Researcher: The target is bovine mitochondrial thioredoxin: TFNIQDGPDFQDRVVNSETPVVVDFHAQWCGPCKILGPRLEKVVAKQHGKVVMAKVDIDDHTDLALEYEVSAVPTVLAMKNGDVVDKFVGIKDEDQLEAFLKKLIG

The starting design is an antibody Fv, numbered sequentially along each chain: VH: QVQLVQSGAEVKKPGASVKVSCKASGYTFTSHPINWVRQAPRQGLEWMGMINPKTGVARYAQKFKDRVTMTRDTSTSTVYMELSSLRSEDTAVYYCARLDLAITDDEIEDYWGQGTLVTVSS VL: DIVMTQTPLSLSVTPGQPASISCRSSESLNVGDDISLLYWYLHKPGQPPQLLIYLASNRLSGVPDRFSGSGSGTDFTLKISRVEAEDVGVYYCMQDLKLPLTFGGGTKVEIK

This is the structural model for those sequences.
């Protein structure tokens, strides 16, 4: 799990990643983000490196939020080979997150 | 040790402004939002807003958005809350708080300043 | 805004007796099946508010086990199994689901 520092960082570690990436768009003021983040980290850790998690603070990176049409937090993107292949807004439980990741890995 | 230390009590006249400071220490200042909560005499706790210290972006409760401004100075690890057009009902104790209410196995972290009494009287 | 309604407004309790405080929210505070973003604070005179219960039912470290929180959705309860003198103050529920953060109106607990 890593925090995106800037646009080049996002390009290198997310868009150009050899491994599928889940991207967690969050904000410091977002209560539900505080629940989702740790849940997603836990589920990603269970995948043994088959997926990596990137975190984007929308207040730090308004350009990325606009580019990927993120208008609410939390928003999670599933990205593979530089493309968004799935997306959800709001909270998921662990089973729903496992299903979400299976679609991305599989 | 995480500490939030606020500026001293203030007495103001209606129509004036007040600026309360909150100096943070014992942690990485830019990593945690600071909230402002007040309590008027015989009233409950009321959230006023919060500021992201890294970016300076603030979010305000609708009730205060036209009169409150929250700012920060990263070089001194200090946040400020300025409330303008003061009225007698703004008499209250004002708190800054770091409300790290995330789920952990060990501990939620919740830190409050000592409070600043602002009295508005004619 | 999420409205938080506490009852009663005050309790006068004989030492050693139980106390029960109700908090109701205008919309569900649930995140998934088992987590509610509901917090209980105690505000003693001359001190800042202190957190007692997080996520509806979890005691913060150092909080006596006579305090218990329960509930989910829109209906929450804080119980003190045996009220002691040090428990005097005003209790608030608070939600962290949406901004603005909102508190209940408070319940004053005092000793008879």
């Amino acid at each position: 799990t890593f925090n995106i520092q800037d646009g080049p960082d996002f390009q290198d570690r997310v868009v150009n990643s050899e491994t599928p990436v889940v991207v967690d768009f969050h904000a410091q003021w977002c209560g539900p983000c505080k629940i989702l983040g740790p849940r997603l980290e836990k589920v990603v850790a269970k995948q043994h490196g088959k997926v990596v998690m990137a975190k984007v603070d929308i207040d730090d990176h308004t350009d990325l939020a606009l580019e990927y049409e993120v208008s609410a937090v939390p928003t999670v993107l599933a990205m593979k080979n530089g493309d968004v292949v799935d997306k959800f807004v709001g909270i998921k439980d662990e089973d729903q997150l496992e299903a979400f990741l299976k679609k991305l890995i599989g | 040790q995480v500490q939030l230390v606020q500026s001293g009590a203030e007495v103001k006249k209606p129509g004036a402004s007040v600026k309360v400071s909150c100096k943070a220490s014992g942690y990485t200042f830019t990593s945690h939002p600071i909230n402002w909560v007040r309590q008027a005499p015989r009233q409950g706790l009321e959230w006023m807003g919060m500021i992201n210290p890294k970016t300076g972006v603030a979010r305000y409760a609708q009730k205060f958005k036209d009169r409150v401004t929250m700012t920060r100075d990263t070089s001194t690890s200090t946040v400020y809350m300025e409330l303008s057009s003061l009225r007698s009902e703004d008499t209250a104790v004002y708190y800054c708080a770091r409300l790290d209410l995330a789920i952990t196995d060990d501990e939620i972290e919740d830190y409050w300043g000592q409070g600043t009494l602002v009295t508005v009287s004619s | 805004d999420i409205v938080m309604t506490q009852t009663p407004l005050s309790l006068s309790v004989t030492p050693g007796q139980p106390a029960s405080i109700s908090c109701r929210s205008s919309e569900s505070l649930n995140v998934g099946d088992d987590i509610s973003l509901l917090y209980w604070y105690l505000h003693k005179p001359g001190q800042p508010p202190q957190l007692l219960i997080y996520l509806a039912s979890n005691r913060l470290s150092g909080v006596p086990d006579r305090f218990s929180g329960s509930g989910s959705g829109t209906d929450f309860t804080l119980k003190i199994s045996r009220v002691e003198a040090e428990d005097v103050g005003v209790y608030y529920c608070m939600q962290d689901l949406k901004l603005p953060l909102t508190f209940g109106g408070g319940t004053k607990v005092e000793i008879k």

How does it sit?

Modeller: The heavy chain meets target loops. Its P33 and N52 contact target Q28, its M50 and R59 lie against target W29, and its K54 and R59 form salt bridges with target D60 and D59, respectively. Light-chain V31, I35 and L37 cover a patch formed by target G31, P32 and I35 in a helix and I91 in a loop, while light-chain D96 pairs with target K34. All structures and binding effects here are computed predictions, not experimental measurements.

Researcher: What does G to L at light-chain position 32, in CDR-L1, do?

Modeller: Predicted affinity is higher than for the starting design. Glycine only grazes target I91, whereas leucine rests against target I91, K92 and D93. The added side chain probably buries more surface at the edge of the hydrophobic patch. This substitution is carried forward.

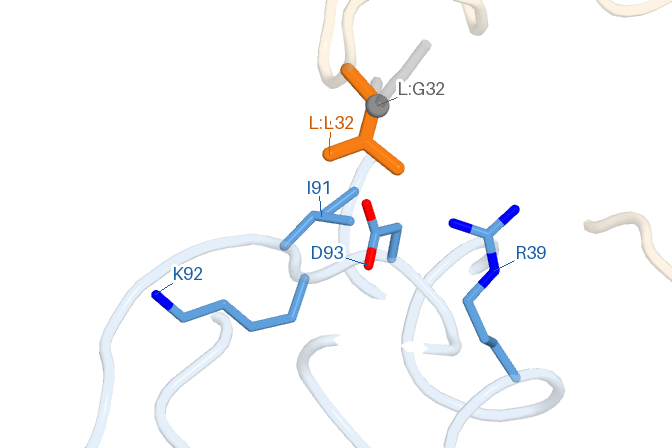
G to L at light-chain position 32, with the old residue gray, the new one orange, and target R39, I91, K92 and D93 blue. These views use one predicted model apiece and draw its polar contacts as dashes; a bond that most other predictions lack is treated as absent in the text.

Researcher: And P to H at heavy-chain position 33, in CDR-H1?

Modeller: This mutant is expected to be a much weaker binder than the best design so far. Proline sits against target Q28, but with histidine the complex cannot be placed reliably. Its broad, polar ring may fit poorly, though there are no dependable contacts to confirm that. Proline stays.

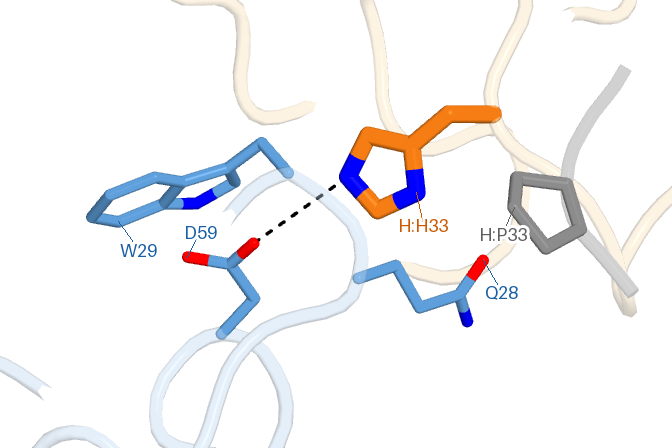
P to H at heavy-chain position 33, with target Q28, W29 and D59.

Researcher: How about I to V at heavy-chain position 103, in CDR-H3?

Modeller: Predicted affinity is about the same. Isoleucine touches target I35, while the shorter valine makes no consistent contact, which suggests that this contact contributes little here. Isoleucine is retained.

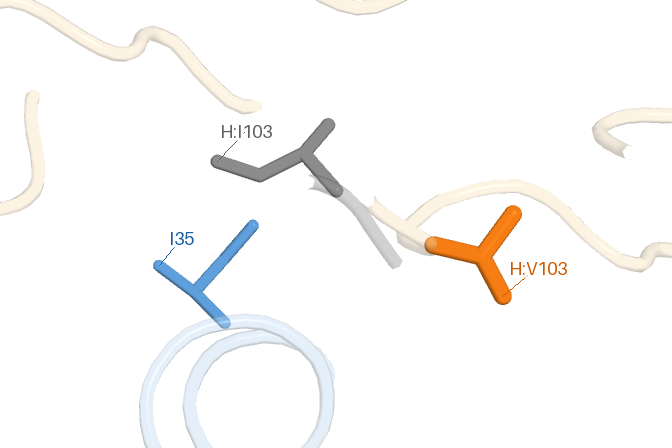
I to V at heavy-chain position 103, with target I35.

Researcher: What happens with P to I at heavy-chain position 33?

Modeller: A stronger binder is expected. Where proline meets only target Q28, isoleucine lies against both Q28 and W29 and makes a backbone hydrogen bond to Q28. A nonpolar side chain beside the tryptophan plausibly helps, as may the backbone NH that proline lacks.

Other contacts shift too. Heavy-chain N52 lets go of target Q28, heavy-chain I103 reaches target P38, and light-chain L32 trades target K92 for R39. This becomes the best design so far.

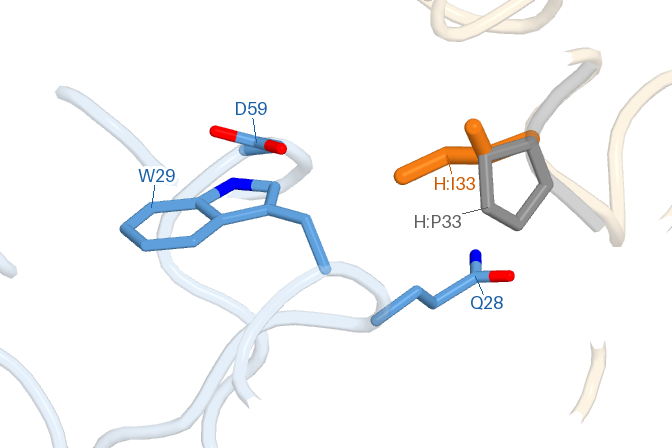
P to I at heavy-chain position 33, with the old binder overlaid on the new pose beside target Q28, W29 and D59.

Researcher: What about N to D at heavy-chain position 52, in CDR-H2?

Modeller: There is little change in predicted affinity. Asparagine only brushes target D59 and D60. Aspartate puts a negative charge near target D57 and D60, and heavy-chain I103 loses touch with target P38. Like charges would ordinarily repel, so the contacts do not explain the tolerance. Asparagine stays.

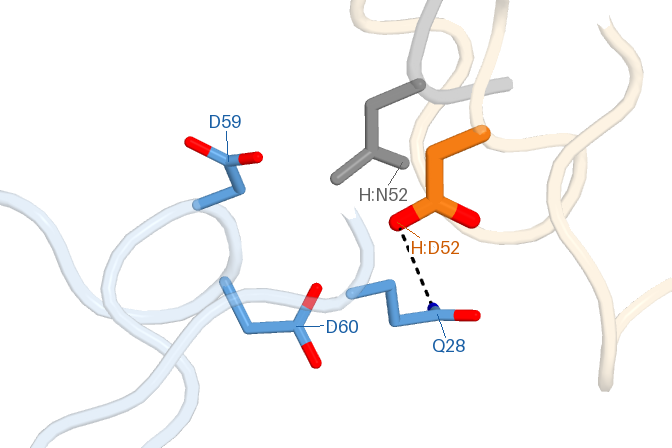
N to D at heavy-chain position 52, with target Q28, D59 and D60.

Researcher: And I to L at heavy-chain position 33?

Modeller: The two are expected to bind about equally well. Leucine still lies against target Q28 and W29 but lacks the backbone hydrogen bond, suggesting that aliphatic packing matters more than that bond. The design keeps isoleucine.

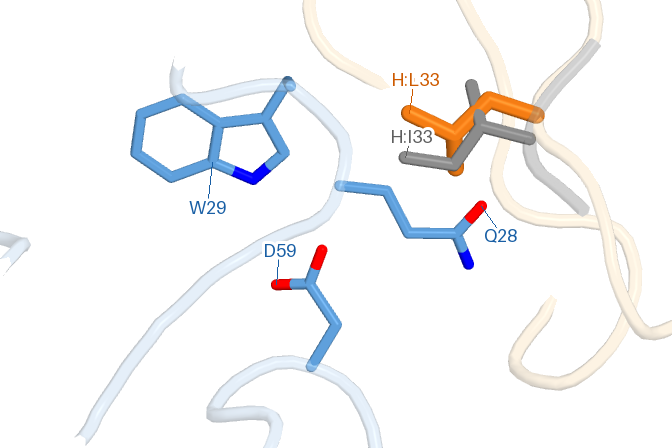
I to L at heavy-chain position 33, with target Q28, W29 and D59.

Researcher: What does D to G at heavy-chain position 106, in CDR-H3, do?

Modeller: Predicted affinity is lower. Neither residue makes a lasting target contact, so the effect looks indirect. Heavy-chain A102 gains contact with target K34, but heavy-chain I33 loses target W29 and heavy-chain I103 loses target P38. Glycine may loosen the loop and alter how its neighbours sit. Aspartate is kept.

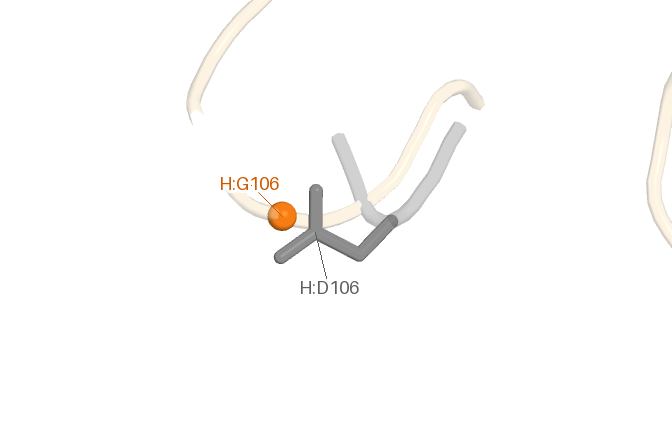
D to G at heavy-chain position 106, with the old binder overlaid on the new pose and no target residue near enough to draw.

Researcher: How does L to Q at light-chain position 97, in CDR-L3, fare?

Modeller: It is expected to be a weaker binder, so leucine stays. In the best design so far, leucine only skims target P32, and glutamine does the same. The contacts leave the loss unexplained, although a polar amide may suit these surroundings less well.

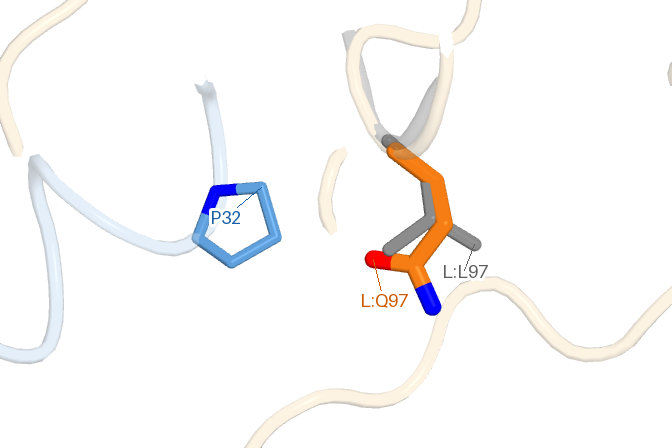
L to Q at light-chain position 97, with target P32.

Researcher: And I to L at heavy-chain position 103?

Modeller: Predicted affinity is essentially unchanged. Both isomers rest on target I35 and P38, so this part of the helix seems indifferent to where the side chain branches. The substitution is not carried forward.

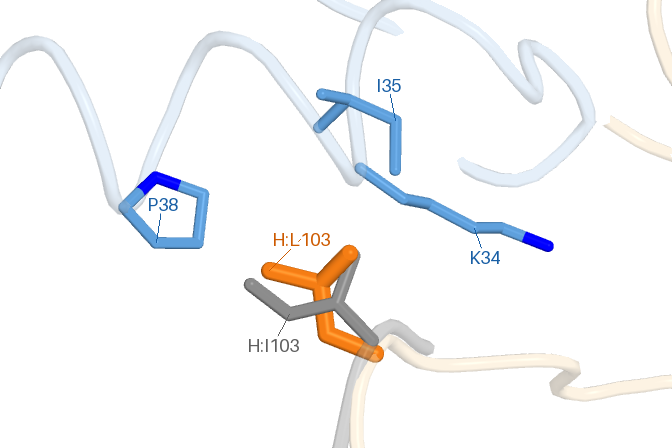
I to L at heavy-chain position 103, with target K34, I35 and P38.

Researcher: What about K to N at heavy-chain position 54, in CDR-H2?

Modeller: Predicted affinity is much lower. Lysine lies along target D60 and forms a salt bridge with it, while the shorter, neutral asparagine hardly reaches it. Losing that charge pair is the likely cost, and lysine is retained.

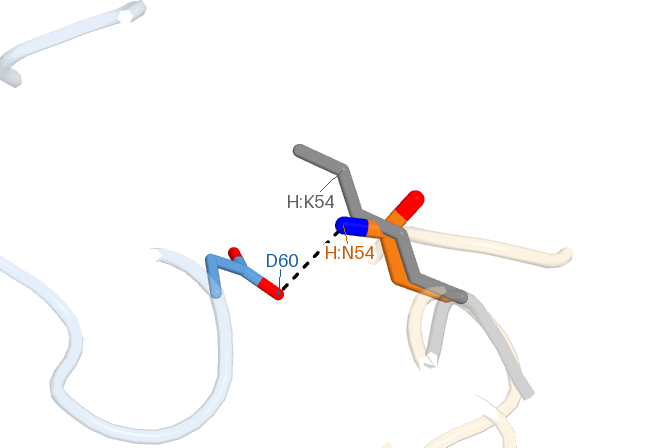
K to N at heavy-chain position 54, with target D60.

Researcher: And K to E at heavy-chain position 54?

Modeller: A far weaker binder is expected here too. No trustworthy pose emerges, so glutamate's contacts are unknown. It cannot replace lysine's salt bridge to target D60 and may repel that residue. Together, the two mutants point to a need for positive charge, and lysine stays.

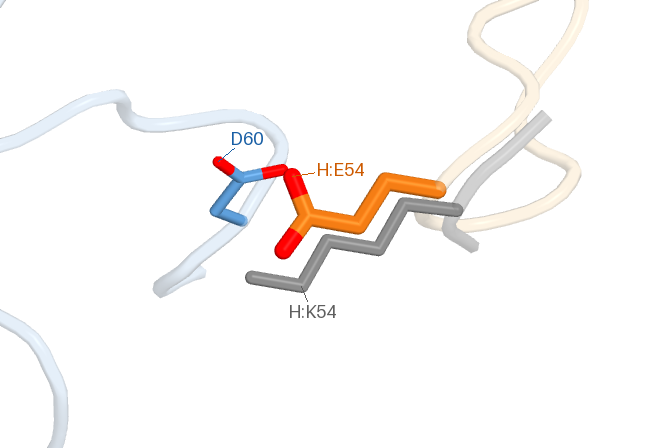
K to E at heavy-chain position 54, with the mutant overlaid on the earlier design's pose beside target D60.

Researcher: What happens with L to V at light-chain position 37, in CDR-L1?

Modeller: This mutant has much lower predicted affinity. Leucine fits against target G31, P32 and I35, whereas valine leaves the arrangement of the complex uncertain. Valine is also hydrophobic, so the likely problem is reach or shape, since it is shorter and branches nearer the backbone. Leucine remains.

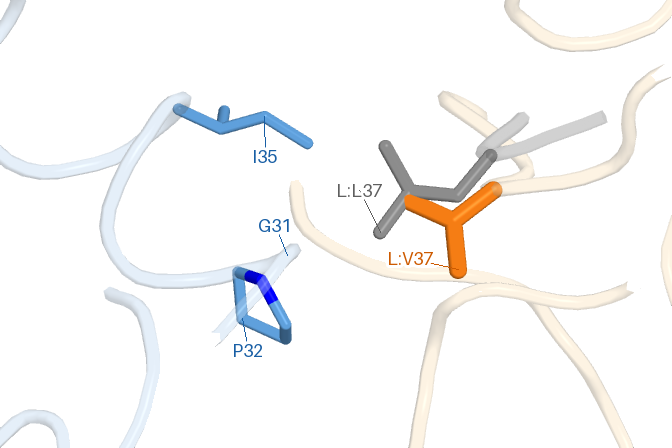
L to V at light-chain position 37, with target G31, P32 and I35.

Researcher: How about T to K at heavy-chain position 55, in CDR-H2?

Modeller: Predicted affinity is higher. In the best design so far, threonine makes only glancing contact with target D59 and D60. Lysine settles against D60 and hydrogen-bonds to its backbone, while heavy-chain N52 gains packing and a hydrogen bond with target D59. A long, positive side chain probably suits this acidic loop even without its own salt bridge. The substitution is carried forward.

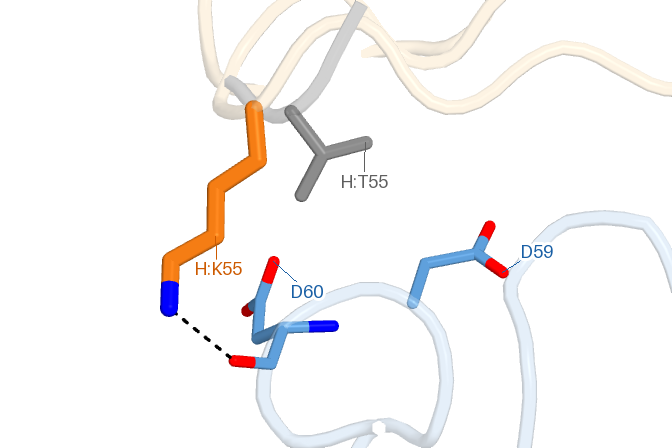
T to K at heavy-chain position 55, with target D59 and D60.

Researcher: What does R to V at heavy-chain position 59, in CDR-H2, do?

Modeller: The mutant is expected to be a much weaker binder. Arginine both leans on target W29 and forms a salt bridge with target D59. Valine holds neither contact, and heavy-chain N52 also loses its hold on target D59. The lost charge and lost packing may both contribute. Arginine is kept.

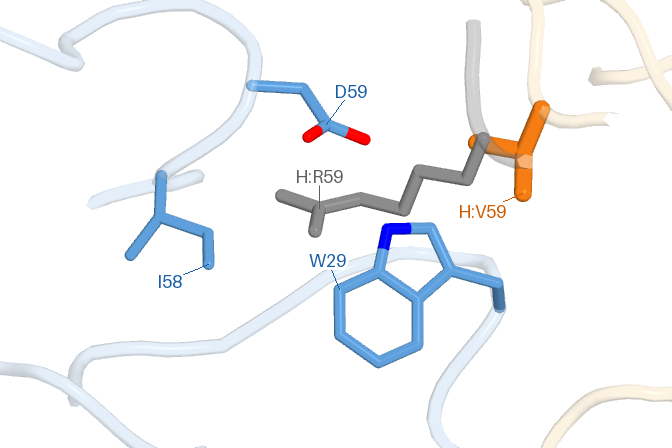
R to V at heavy-chain position 59, with target W29, I58 and D59.

Researcher: And V to M at light-chain position 31, in CDR-L1?

Modeller: Predicted affinity is far lower. Both residues contact target P32, I35 and I91, so the contacts do not account for it. The longer, more flexible methionine might fit awkwardly in a space that suits compact valine. Valine stays.

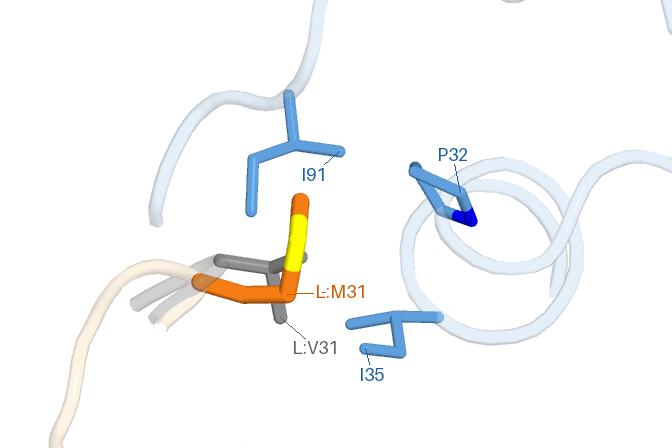
V to M at light-chain position 31, with target P32, I35 and I91.

Researcher: What about L to Q at heavy-chain position 101, in CDR-H3?

Modeller: Expected binding strength is much the same. Either side chain just grazes target K34, so polarity seems to matter little at this position. The design keeps leucine.

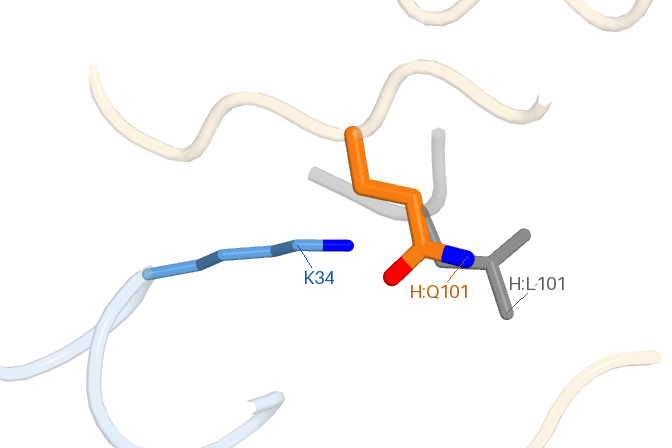
L to Q at heavy-chain position 101, with target K34.

Researcher: How does D to E at light-chain position 96, in CDR-L3, fare?

Modeller: Predicted affinity holds about level. Glutamate preserves the salt bridge with target K34 and adds contact with target G31, to no evident benefit. Either length of acidic side chain appears to serve, and aspartate is retained.

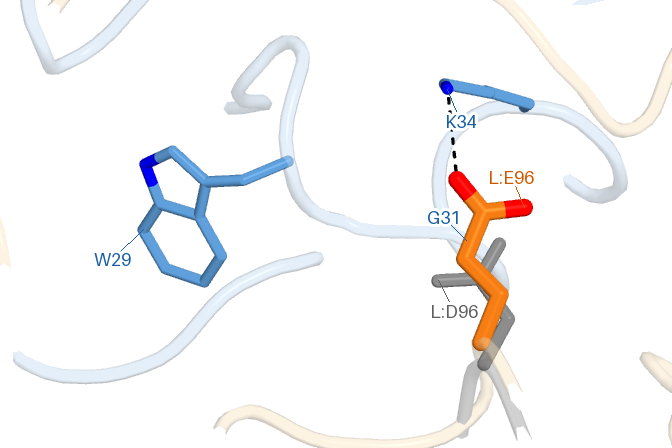
D to E at light-chain position 96, with target W29, G31 and K34.

Researcher: And L to P at light-chain position 97?

Modeller: A much weaker binder is expected. Proline, like leucine, only skims target P32, but light-chain D96 loses its salt bridge to target K34 and light-chain L37 loses contact with target I35. Proline's constrained backbone may reshape the loop and displace those residues. Leucine stays.

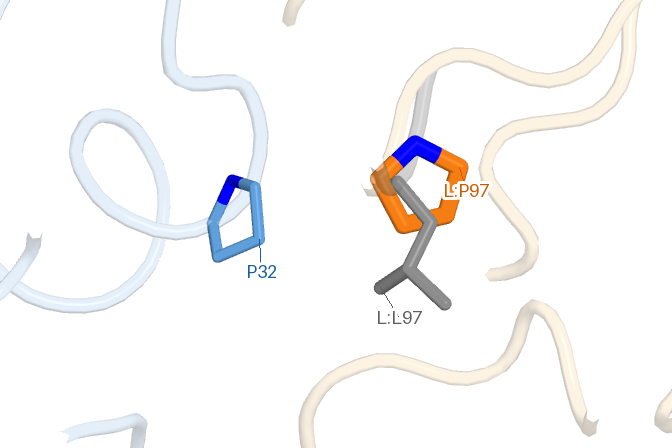
L to P at light-chain position 97, with target P32.

Researcher: Which design ranks highest overall?

Modeller: It combines G to L at light-chain position 32, P to I at heavy-chain position 33 and T to K at heavy-chain position 55. Its predicted affinity is much higher than the starting design's, and its interface is modelled with moderate confidence.

Its sequence is: VH: QVQLVQSGAEVKKPGASVKVSCKASGYTFTSHIINWVRQAPRQGLEWMGMINPKKGVARYAQKFKDRVTMTRDTSTSTVYMELSSLRSEDTAVYYCARLDLAITDDEIEDYWGQGTLVTVSS VL: DIVMTQTPLSLSVTPGQPASISCRSSESLNVLDDISLLYWYLHKPGQPPQLLIYLASNRLSGVPDRFSGSGSGTDFTLKISRVEAEDVGVYYCMQDLKLPLTFGGGTKVEIK

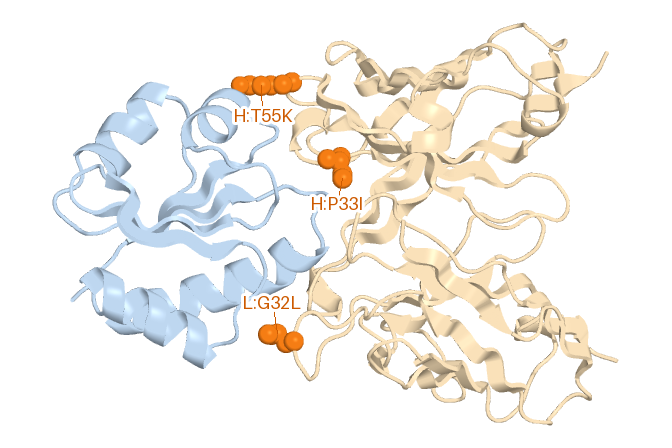
The whole final complex, with the target pale blue, the binder pale orange and the side chains that differ from the start as orange spheres.

Researcher: What does this target want from a binder?

Modeller: The predictions favor long, positive side chains facing target D59 and D60. Heavy-chain K54 and R59 supply salt bridges, and heavy-chain K55 reaches the target backbone. Beside target Q28 and W29, they favor isoleucine or leucine at heavy-chain position 33.

Over target G31, P32, I35 and I91, they favor hydrophobic side chains of the appropriate size: compact valine at light-chain position 31 and leucine at light-chain positions 32 and 37. Either aspartate or glutamate at light-chain position 96 can pair with target K34. Heavy-chain positions 52, 101 and 103 tolerate the substitutions discussed.

The predictions argue against giving up the positive residues at heavy-chain positions 54 and 59, and against histidine at heavy-chain position 33, methionine at light-chain position 31 and valine at light-chain position 37. They also disfavor glycine at heavy-chain position 106 and glutamine or proline at light-chain position 97, where residues with little or no target contact may support the loops that carry the interface.